Student: The target is an S1 RNA-binding domain-containing protein from Nannocystis, possibly just one domain of it: MSEDTSLSVARADLIGERVLARVTRVEHYGLYLRHEDIAILVLIPDVSLEPIDLRARYRVGDEVEVRIVRYVAEHGLFKGSLVA

The starting binder is a nanobody, numbered sequentially along its chain: QVQLVESGGGSVQAGGSLRLSCAASGKTSRIKLMGWFRQAPGKEREGVAALLTGSGFAYYADSVKGRFTVSLDNAKNTVYLQMNSLKPEDTALYYCAAFPRSSSSSSDPDDYDYWGQGTQVTVSA

Backbone model:
Amino acid sequence: MSEDTSLSVARADLIGERVLARVTRVEHYGLYLRHEDIAILVLIPDVSLEPIDLRARYRVGDEVEVRIVRYVAEHGLFKGSLVA
Amino acid sequence: QVQLVESGGGSVQAGGSLRLSCAASGKTSRIKLMGWFRQAPGKEREGVAALLTGSGFAYYADSVKGRFTVSLDNAKNTVYLQMNSLKPEDTALYYCAAFPRSSSSSSDPDDYDYWGQGTQVTVSA
């Protein structure tokens, strides 16, 4: 059941790219998004340069454009940014 | 590089209070969000409280609003979690975390998230 060297290698092509992703979960500290088979986390400092209440601004199902920053293997997800 | 050291965990009876501390050291200037996560046995880690290091603006999980307060002492680079009115459901290993704002470089090591080793909080009925 080990995998996912091939998944992270196959999707390293997305690092640096902007993709359209859908909000899957809204937490107080960040947004969880999905693009195809990858999960993406955007923390508040990467959502807005100003303080923001994520639960007031986003709903599950919303589409957002996100830049893929890097893969975080220990959590099985990518980090993203809406501000850069 | 940033190191996070938690302290202040322990055992209390329901209704009691504890104060957790998380001292940050190292290259902390890029850290823009600091906060607390917790994990109970058999459950996924969940966010508890966080704050923006610049403004002090704080964010809370619904389950802890009104009972927990997160704060920051900028001079000491230390974030605190004051936990009041504790319930058995608050029993967990509590982790401090620190997050930078991402740079334009995808591989900048200063963009990494940092986590402490955790401090146990046990609330008995």

Where do they meet?

Tutor: The binder's CDR2 loop lies against target His28, Ile44, Pro51 and Ile52, and CDR1 against Pro45. CDR3 runs from Pro45 and Asp46 across to Arg67, Val69, Arg70 and Lys79. All structures here, and every verdict on binding, are computed rather than measured.

Student: Consider tyrosine 112 to histidine with aspartate 113 to glycine, in CDR3. Tyr112 packs on target Arg70, and Asp113 forms salt bridges with Arg70 and Lys79. Does this raise, lower or preserve binding?

Tutor: It lowers predicted binding sharply. His112 still rests on Arg70, but Gly113 makes no lasting contact. Losing the negative charge beside two positive residues is the likely cost.

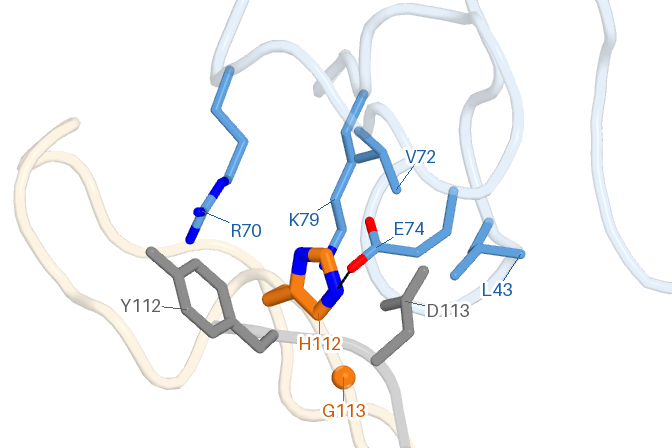
Tyrosine 112 to histidine and aspartate 113 to glycine near target Arg70 and Lys79, with old side chains gray, new ones orange and target residues blue. Only one of the repeated predictions is pictured each time, with dashes for its possible hydrogen bonds; the text follows the consensus of the predictions, so the two can differ.

Student: Take serine 102 to methionine with serine 104 to glutamate, also CDR3. Ser102 hydrogen-bonds to target Asp46 and packs on Val69; Ser104 grazes Arg67. Does the binder become less sticky?

Tutor: No, it is predicted to be stickier, and this becomes the baseline. Met102 keeps the backbone bond to Asp46 and packs on Asp46 and Val69, while Glu104's backbone bonds to Arg67. Either mutation could be responsible.

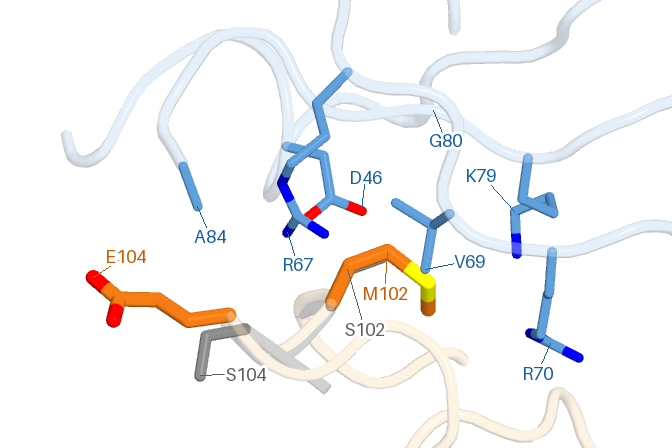
Serine 102 to methionine and serine 104 to glutamate, with target Asp46, Arg67 and Val69.

Student: Phenylalanine 99 to isoleucine with aspartate 113 to glutamine: good idea or bad? In CDR3, Phe99 packs on target Leu43, and Asp113 pairs with Lys79.

Tutor: Bad; predicted binding drops steeply, and no reliable complex emerges. Glutamine cannot form a salt bridge and isoleucine is smaller than the ring it replaces, so both may contribute.

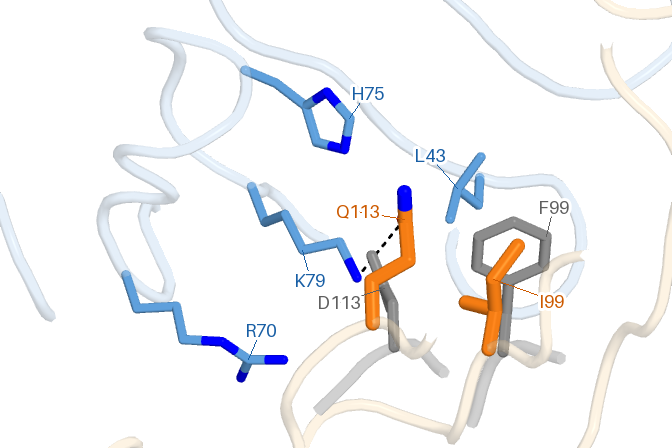
Phenylalanine 99 to isoleucine and aspartate 113 to glutamine, with target Leu43, Arg70 and Lys79.

Student: Is phenylalanine 57 to valine with serine 107 to aspartate favourable or unfavourable? Phe57, in CDR2, lies on target Pro51; Ser107, in CDR3, has no stable partner.

Tutor: Favourable in the prediction, so both carry forward. Val57 still covers Pro51, suggesting a ring is unnecessary there. Asp107 finds no partner either, though binder Met102 now reaches target Lys79. The contacts don't clearly explain the gain.

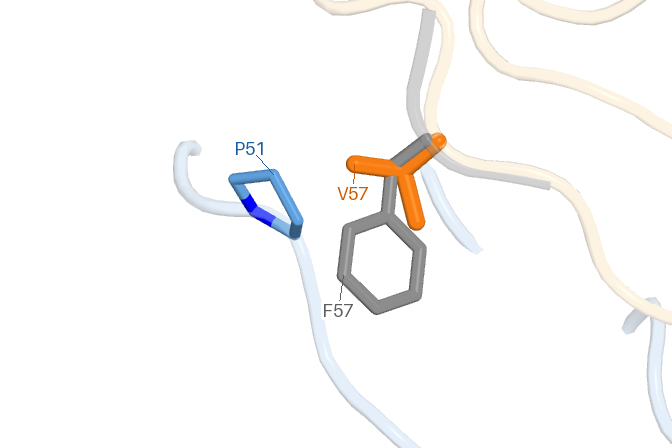
Phenylalanine 57 to valine beside target Pro51.

Student: How is binding affected by tyrosine 112 to isoleucine with aspartate 113 to isoleucine? The originals contact target Arg70 and Lys79, respectively.

Tutor: Very negatively, by the prediction, and the binder's placement becomes uncertain. Hydrocarbon side chains offer these positive residues no charge partner, which may be why.

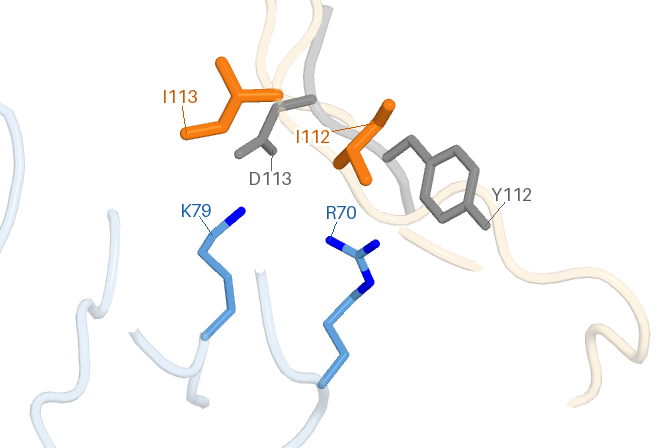
Tyrosine 112 and aspartate 113 each changed to isoleucine, laid onto the baseline's pose near target Arg70 and Lys79.

Student: What happens with arginine 101 to tyrosine, serine 103 to tryptophan and aspartate 113 to glutamate? In CDR3, Arg101 bonds to target Pro45's backbone and packs on Pro45 and Leu49. Ser103's backbone bonds to Arg67, and Asp113 pairs with Lys79.

Tutor: Binding probably deteriorates badly; the model finds no convincing arrangement. Keeping the charge at 113 doesn't save this mutant, but with two bulky rings added, we can't single out glutamate.

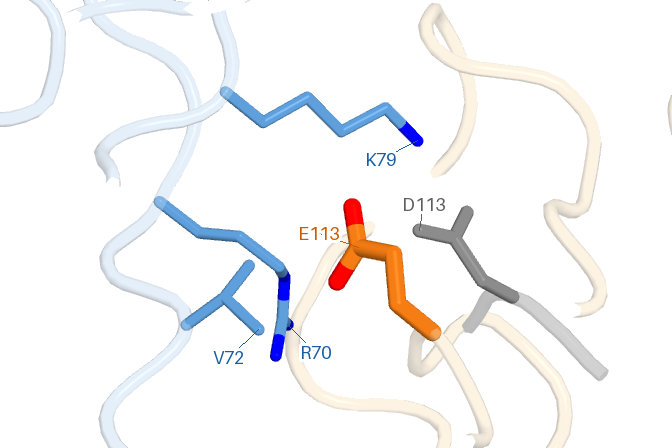
Aspartate 113 to glutamate near target Arg70, Val72 and Lys79.

Student: Consider methionine 102 to serine with tyrosine 112 to glutamine. Met102 contacts target Asp46, Val69, Arg70 and Lys79; Tyr112 lies on Arg70. Does binding rise, fall or hold?

Tutor: It is predicted to hold, and the baseline stays. Ser102 regains its side-chain bond to Asp46, and Gln112 only brushes Arg70. Binder Asp111 and Asp113 gain salt bridges to Arg70, and Trp115 meets target His75, perhaps offsetting the lost packing.

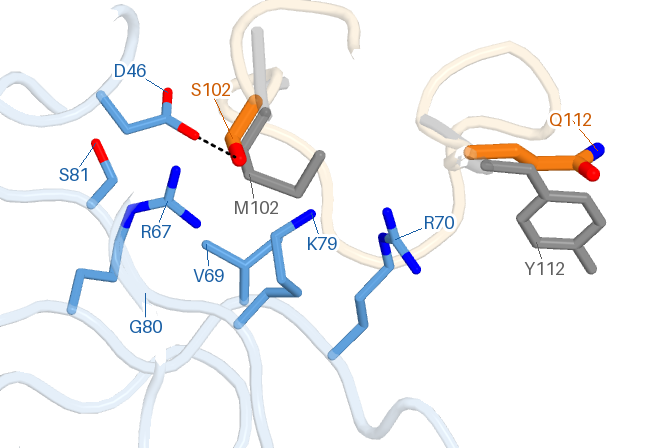
Methionine 102 to serine and tyrosine 112 to glutamine, with target Asp46, Val69, Arg70 and Lys79.

Student: With proline 100 to leucine, serine 105 to glutamine and aspartate 113 to alanine, is the binder less sticky? In CDR3, Pro100 skims target Asp46, Ser105 skims Val69, and Asp113 pairs with Lys79.

Tutor: Yes, far less sticky in the prediction, with no trustworthy pose. Removing Asp113 is again a suspect, though losing proline could also loosen the loop.

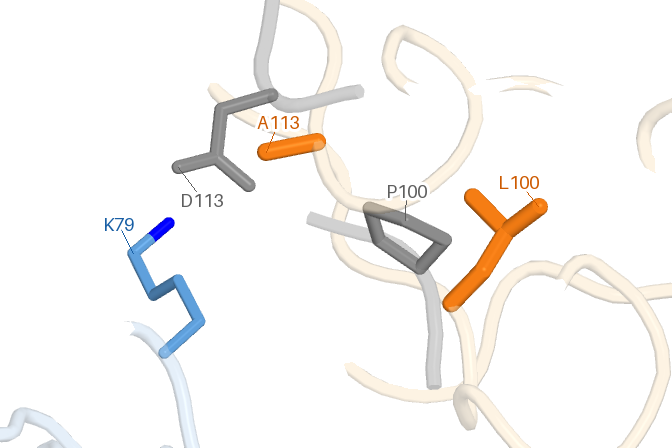
Aspartate 113 to alanine and proline 100 to leucine, with target Lys79.

Student: Serine 103 to glutamate with serine 105 to phenylalanine: good idea or bad? Ser103's backbone bonds to target Arg67, and Ser105 hardly reaches Val69.

Tutor: Bad; computed binding drops. Both new residues make only glancing contact, and the backbone bond disappears. Binder Glu104 gains a salt bridge to Arg67, but Arg101 leaves target Leu49. Larger side chains may be shifting the loop.

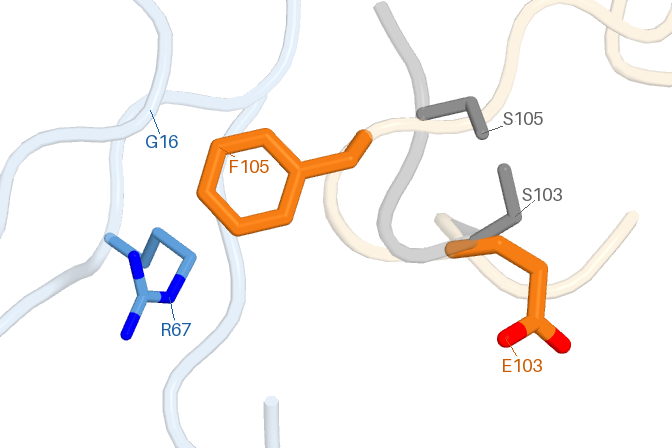
Serine 103 to glutamate and serine 105 to phenylalanine near target Gly16 and Arg67.

Student: Are leucine 52 to tyrosine, tyrosine 59 to isoleucine and serine 103 to tyrosine favourable together? In CDR2, Leu52 packs on target Ile44, Pro45 and Pro51; Tyr59 covers His28, Ile44 and Ile52 and bonds to Ile52's backbone. Ser103 bonds to Arg67.

Tutor: They are predicted to be unfavourable. Binder Tyr52 takes over the bond to target Ile52 but leaves Pro45, Ile59 loses Ile52, and Tyr103 loses Arg67. Relocating one hydrogen bond apparently can't cover those losses.

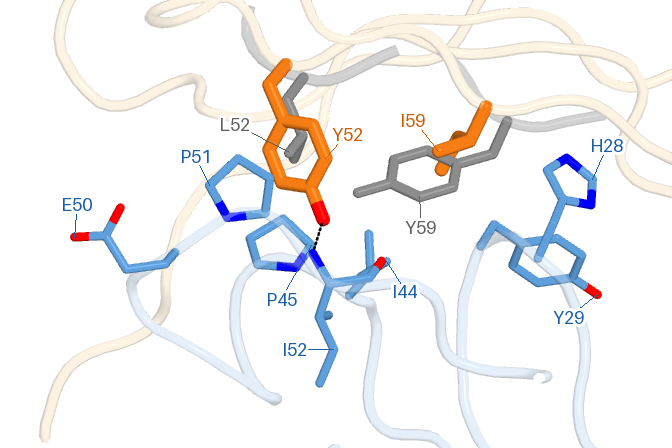
Tyrosine 59 to isoleucine and leucine 52 to tyrosine, with target His28, Ile44, Pro51 and Ile52.

Student: How is binding affected by methionine 34 to phenylalanine, serine 106 to asparagine and tyrosine 112 to glutamine? Met34, in CDR1, has no regular target contact. In CDR3, Ser106 grazes target Ile15 and Val69, and Tyr112 packs on Arg70.

Tutor: Positively, the prediction says, giving a new baseline. Asn106 packs on Ile15 and Gly16 and hydrogen-bonds to Arg67, while binder Asp107 settles against Ile15. Phe34 stays off the target and Gln112 only skims Arg70. The longer polar side chain at 106 plausibly extends the interface, though it isn't tested alone.

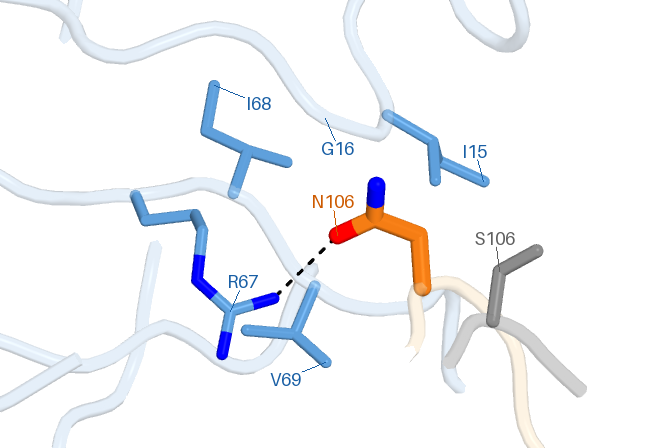
Serine 106 to asparagine among target Ile15, Gly16, Arg67 and Val69.

Student: What happens with tyrosine 59 to arginine and aspartate 107 to leucine? Tyr59 holds target His28, Ile44 and Ile52. Asp107 touches Ile15 and shares a backbone hydrogen bond with Val69.

Tutor: Binding probably deteriorates severely. Arg59 keeps His28 and the bond to Ile52 and meets Asp53, but stops packing on both isoleucines. Leu107 comes away from the target, and binder Asn106 leaves Gly16. Damage at both sites may add up.

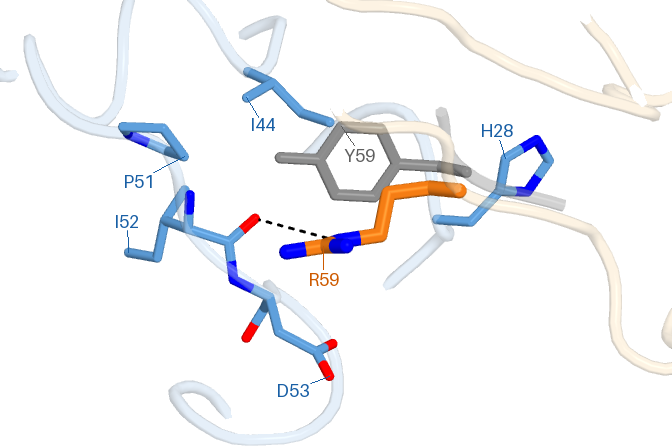
Tyrosine 59 to arginine near target His28, Ile44, Ile52 and Asp53.

Student: Consider leucine 33 to arginine with aspartate 108 to glutamate. Leu33, in CDR1, packs on target Pro45; Asp108, in CDR3, brushes Arg70. Is binding raised, lowered or preserved?

Tutor: Greatly lowered, according to the prediction, with no dependable bound structure. A long, charged side chain may suit the nonpolar surface at Pro45 poorly, but Glu108 could matter too.

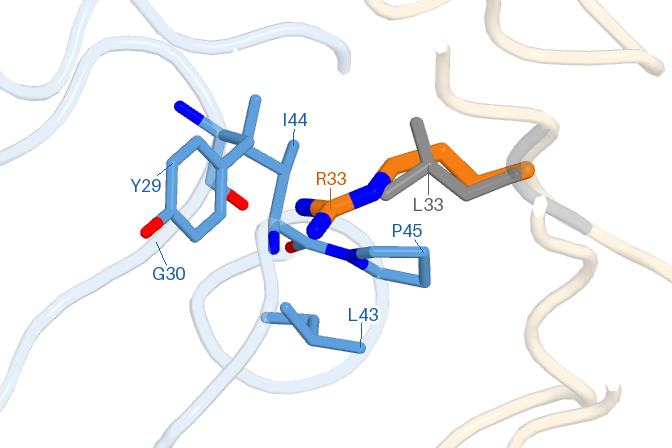
Leucine 33 to arginine, laid onto the baseline's pose near target Tyr29, Leu43, Ile44 and Pro45.

Student: Does arginine 101 to tryptophan with aspartate 108 to glutamate make the binder less sticky? Arg101 holds target Pro45 and Leu49, while Asp108 just reaches Arg70.

Tutor: Yes, much less in the model. Neither replacement keeps a steady contact, and binder Met102 and Ser103 lose their backbone bonds to target Asp46 and Arg67. Arginine's slender chain and hydrogen-bonding tip may anchor this whole stretch.

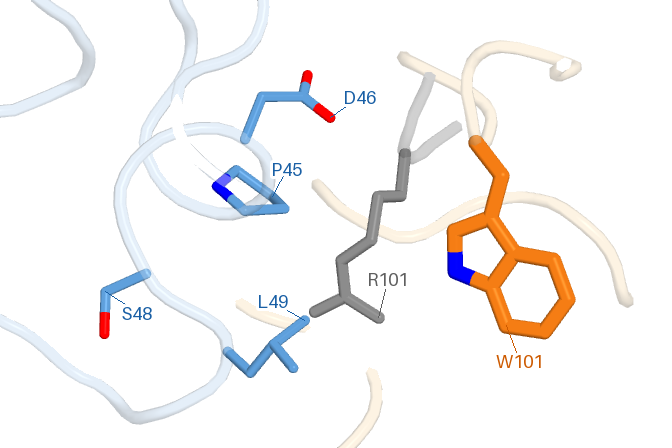
Arginine 101 to tryptophan near target Pro45, Asp46 and Leu49.

Student: Leucine 52 to lysine, arginine 101 to phenylalanine and aspartate 108 to glycine: good idea or bad? Leu52 covers target Ile44, Pro45 and Pro51, Arg101 holds Pro45 and Leu49, and Asp108 grazes Arg70.

Tutor: Bad; expected binding plunges, and the pose is unresolved. Lysine brings charge to a nonpolar patch, phenylalanine can't make arginine's hydrogen bond, and glycine may slacken the loop. Their shares can't be separated.

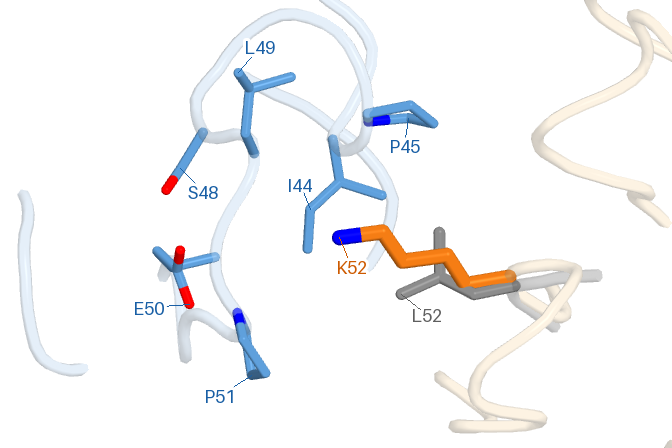
Leucine 52 to lysine near target Ile44, Pro45 and Pro51.

Student: Is leucine 33 to serine with serine 103 to histidine favourable or unfavourable? Leu33 rests on target Pro45, and Ser103's backbone bonds to Arg67.

Tutor: Strongly unfavourable, as modelled, although both contacts survive. Binder Leu52 leaves Pro45, Met102 leaves target Arg70, and the binder's Arg45 loses a hydrogen bond to target His75. Binder Lys65 also nears the like-charged target Arg55. The whole nanobody may sit less snugly.

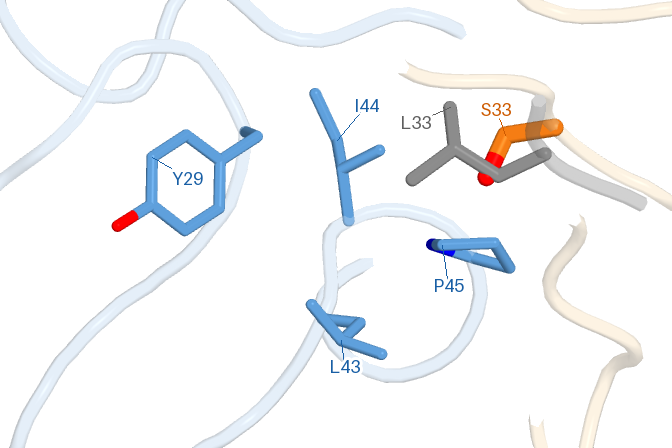
Leucine 33 to serine near target Tyr29, Leu43, Ile44 and Pro45.

Student: Which design comes out best?

Tutor: The baseline carrying Phe34, Val57, Met102, Glu104, Asn106, Asp107 and Gln112. It is predicted to bind far better than the start, with a confidently modelled interface: QVQLVESGGGSVQAGGSLRLSCAASGKTSRIKLFGWFRQAPGKEREGVAALLTGSGVAYYADSVKGRFTVSLDNAKNTVYLQMNSLKPEDTALYYCAAFPRMSESNDDPDDQDYWGQGTQVTVSA

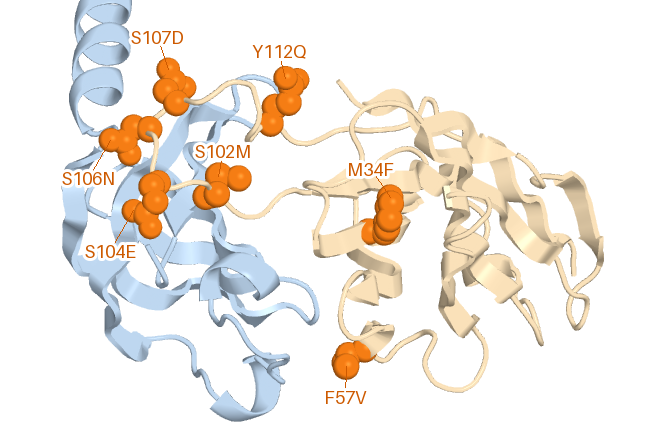
The final complex, with the target pale blue, the binder pale orange and side chains that differ from the start as orange spheres.

Student: So what does this target want from a binder?

Tutor: The predictions favor nonpolar packing across target Leu43, Ile44, Pro45 and Pro51, supplied by binder Leu33, Leu52, Val57 and Phe99, with Tyr59 both packing and hydrogen-bonding at target Ile52. In CDR3, they favor arginine at 101, a small serine at 103, and aspartate at 113 facing target Lys79. Binder Asn106 and Asp107 add polar side chains that extend contact toward target Ile15 and Arg67. Position 102 tolerates methionine or serine, and 112 tyrosine or glutamine.

They argue against aromatic rings at 101, larger residues at 103, positive charge at 33, 52 or 59, and replacing Asp113 or even the lightly engaged Asp108. Every mutant combines mutations, so each preference for a single position remains an inference.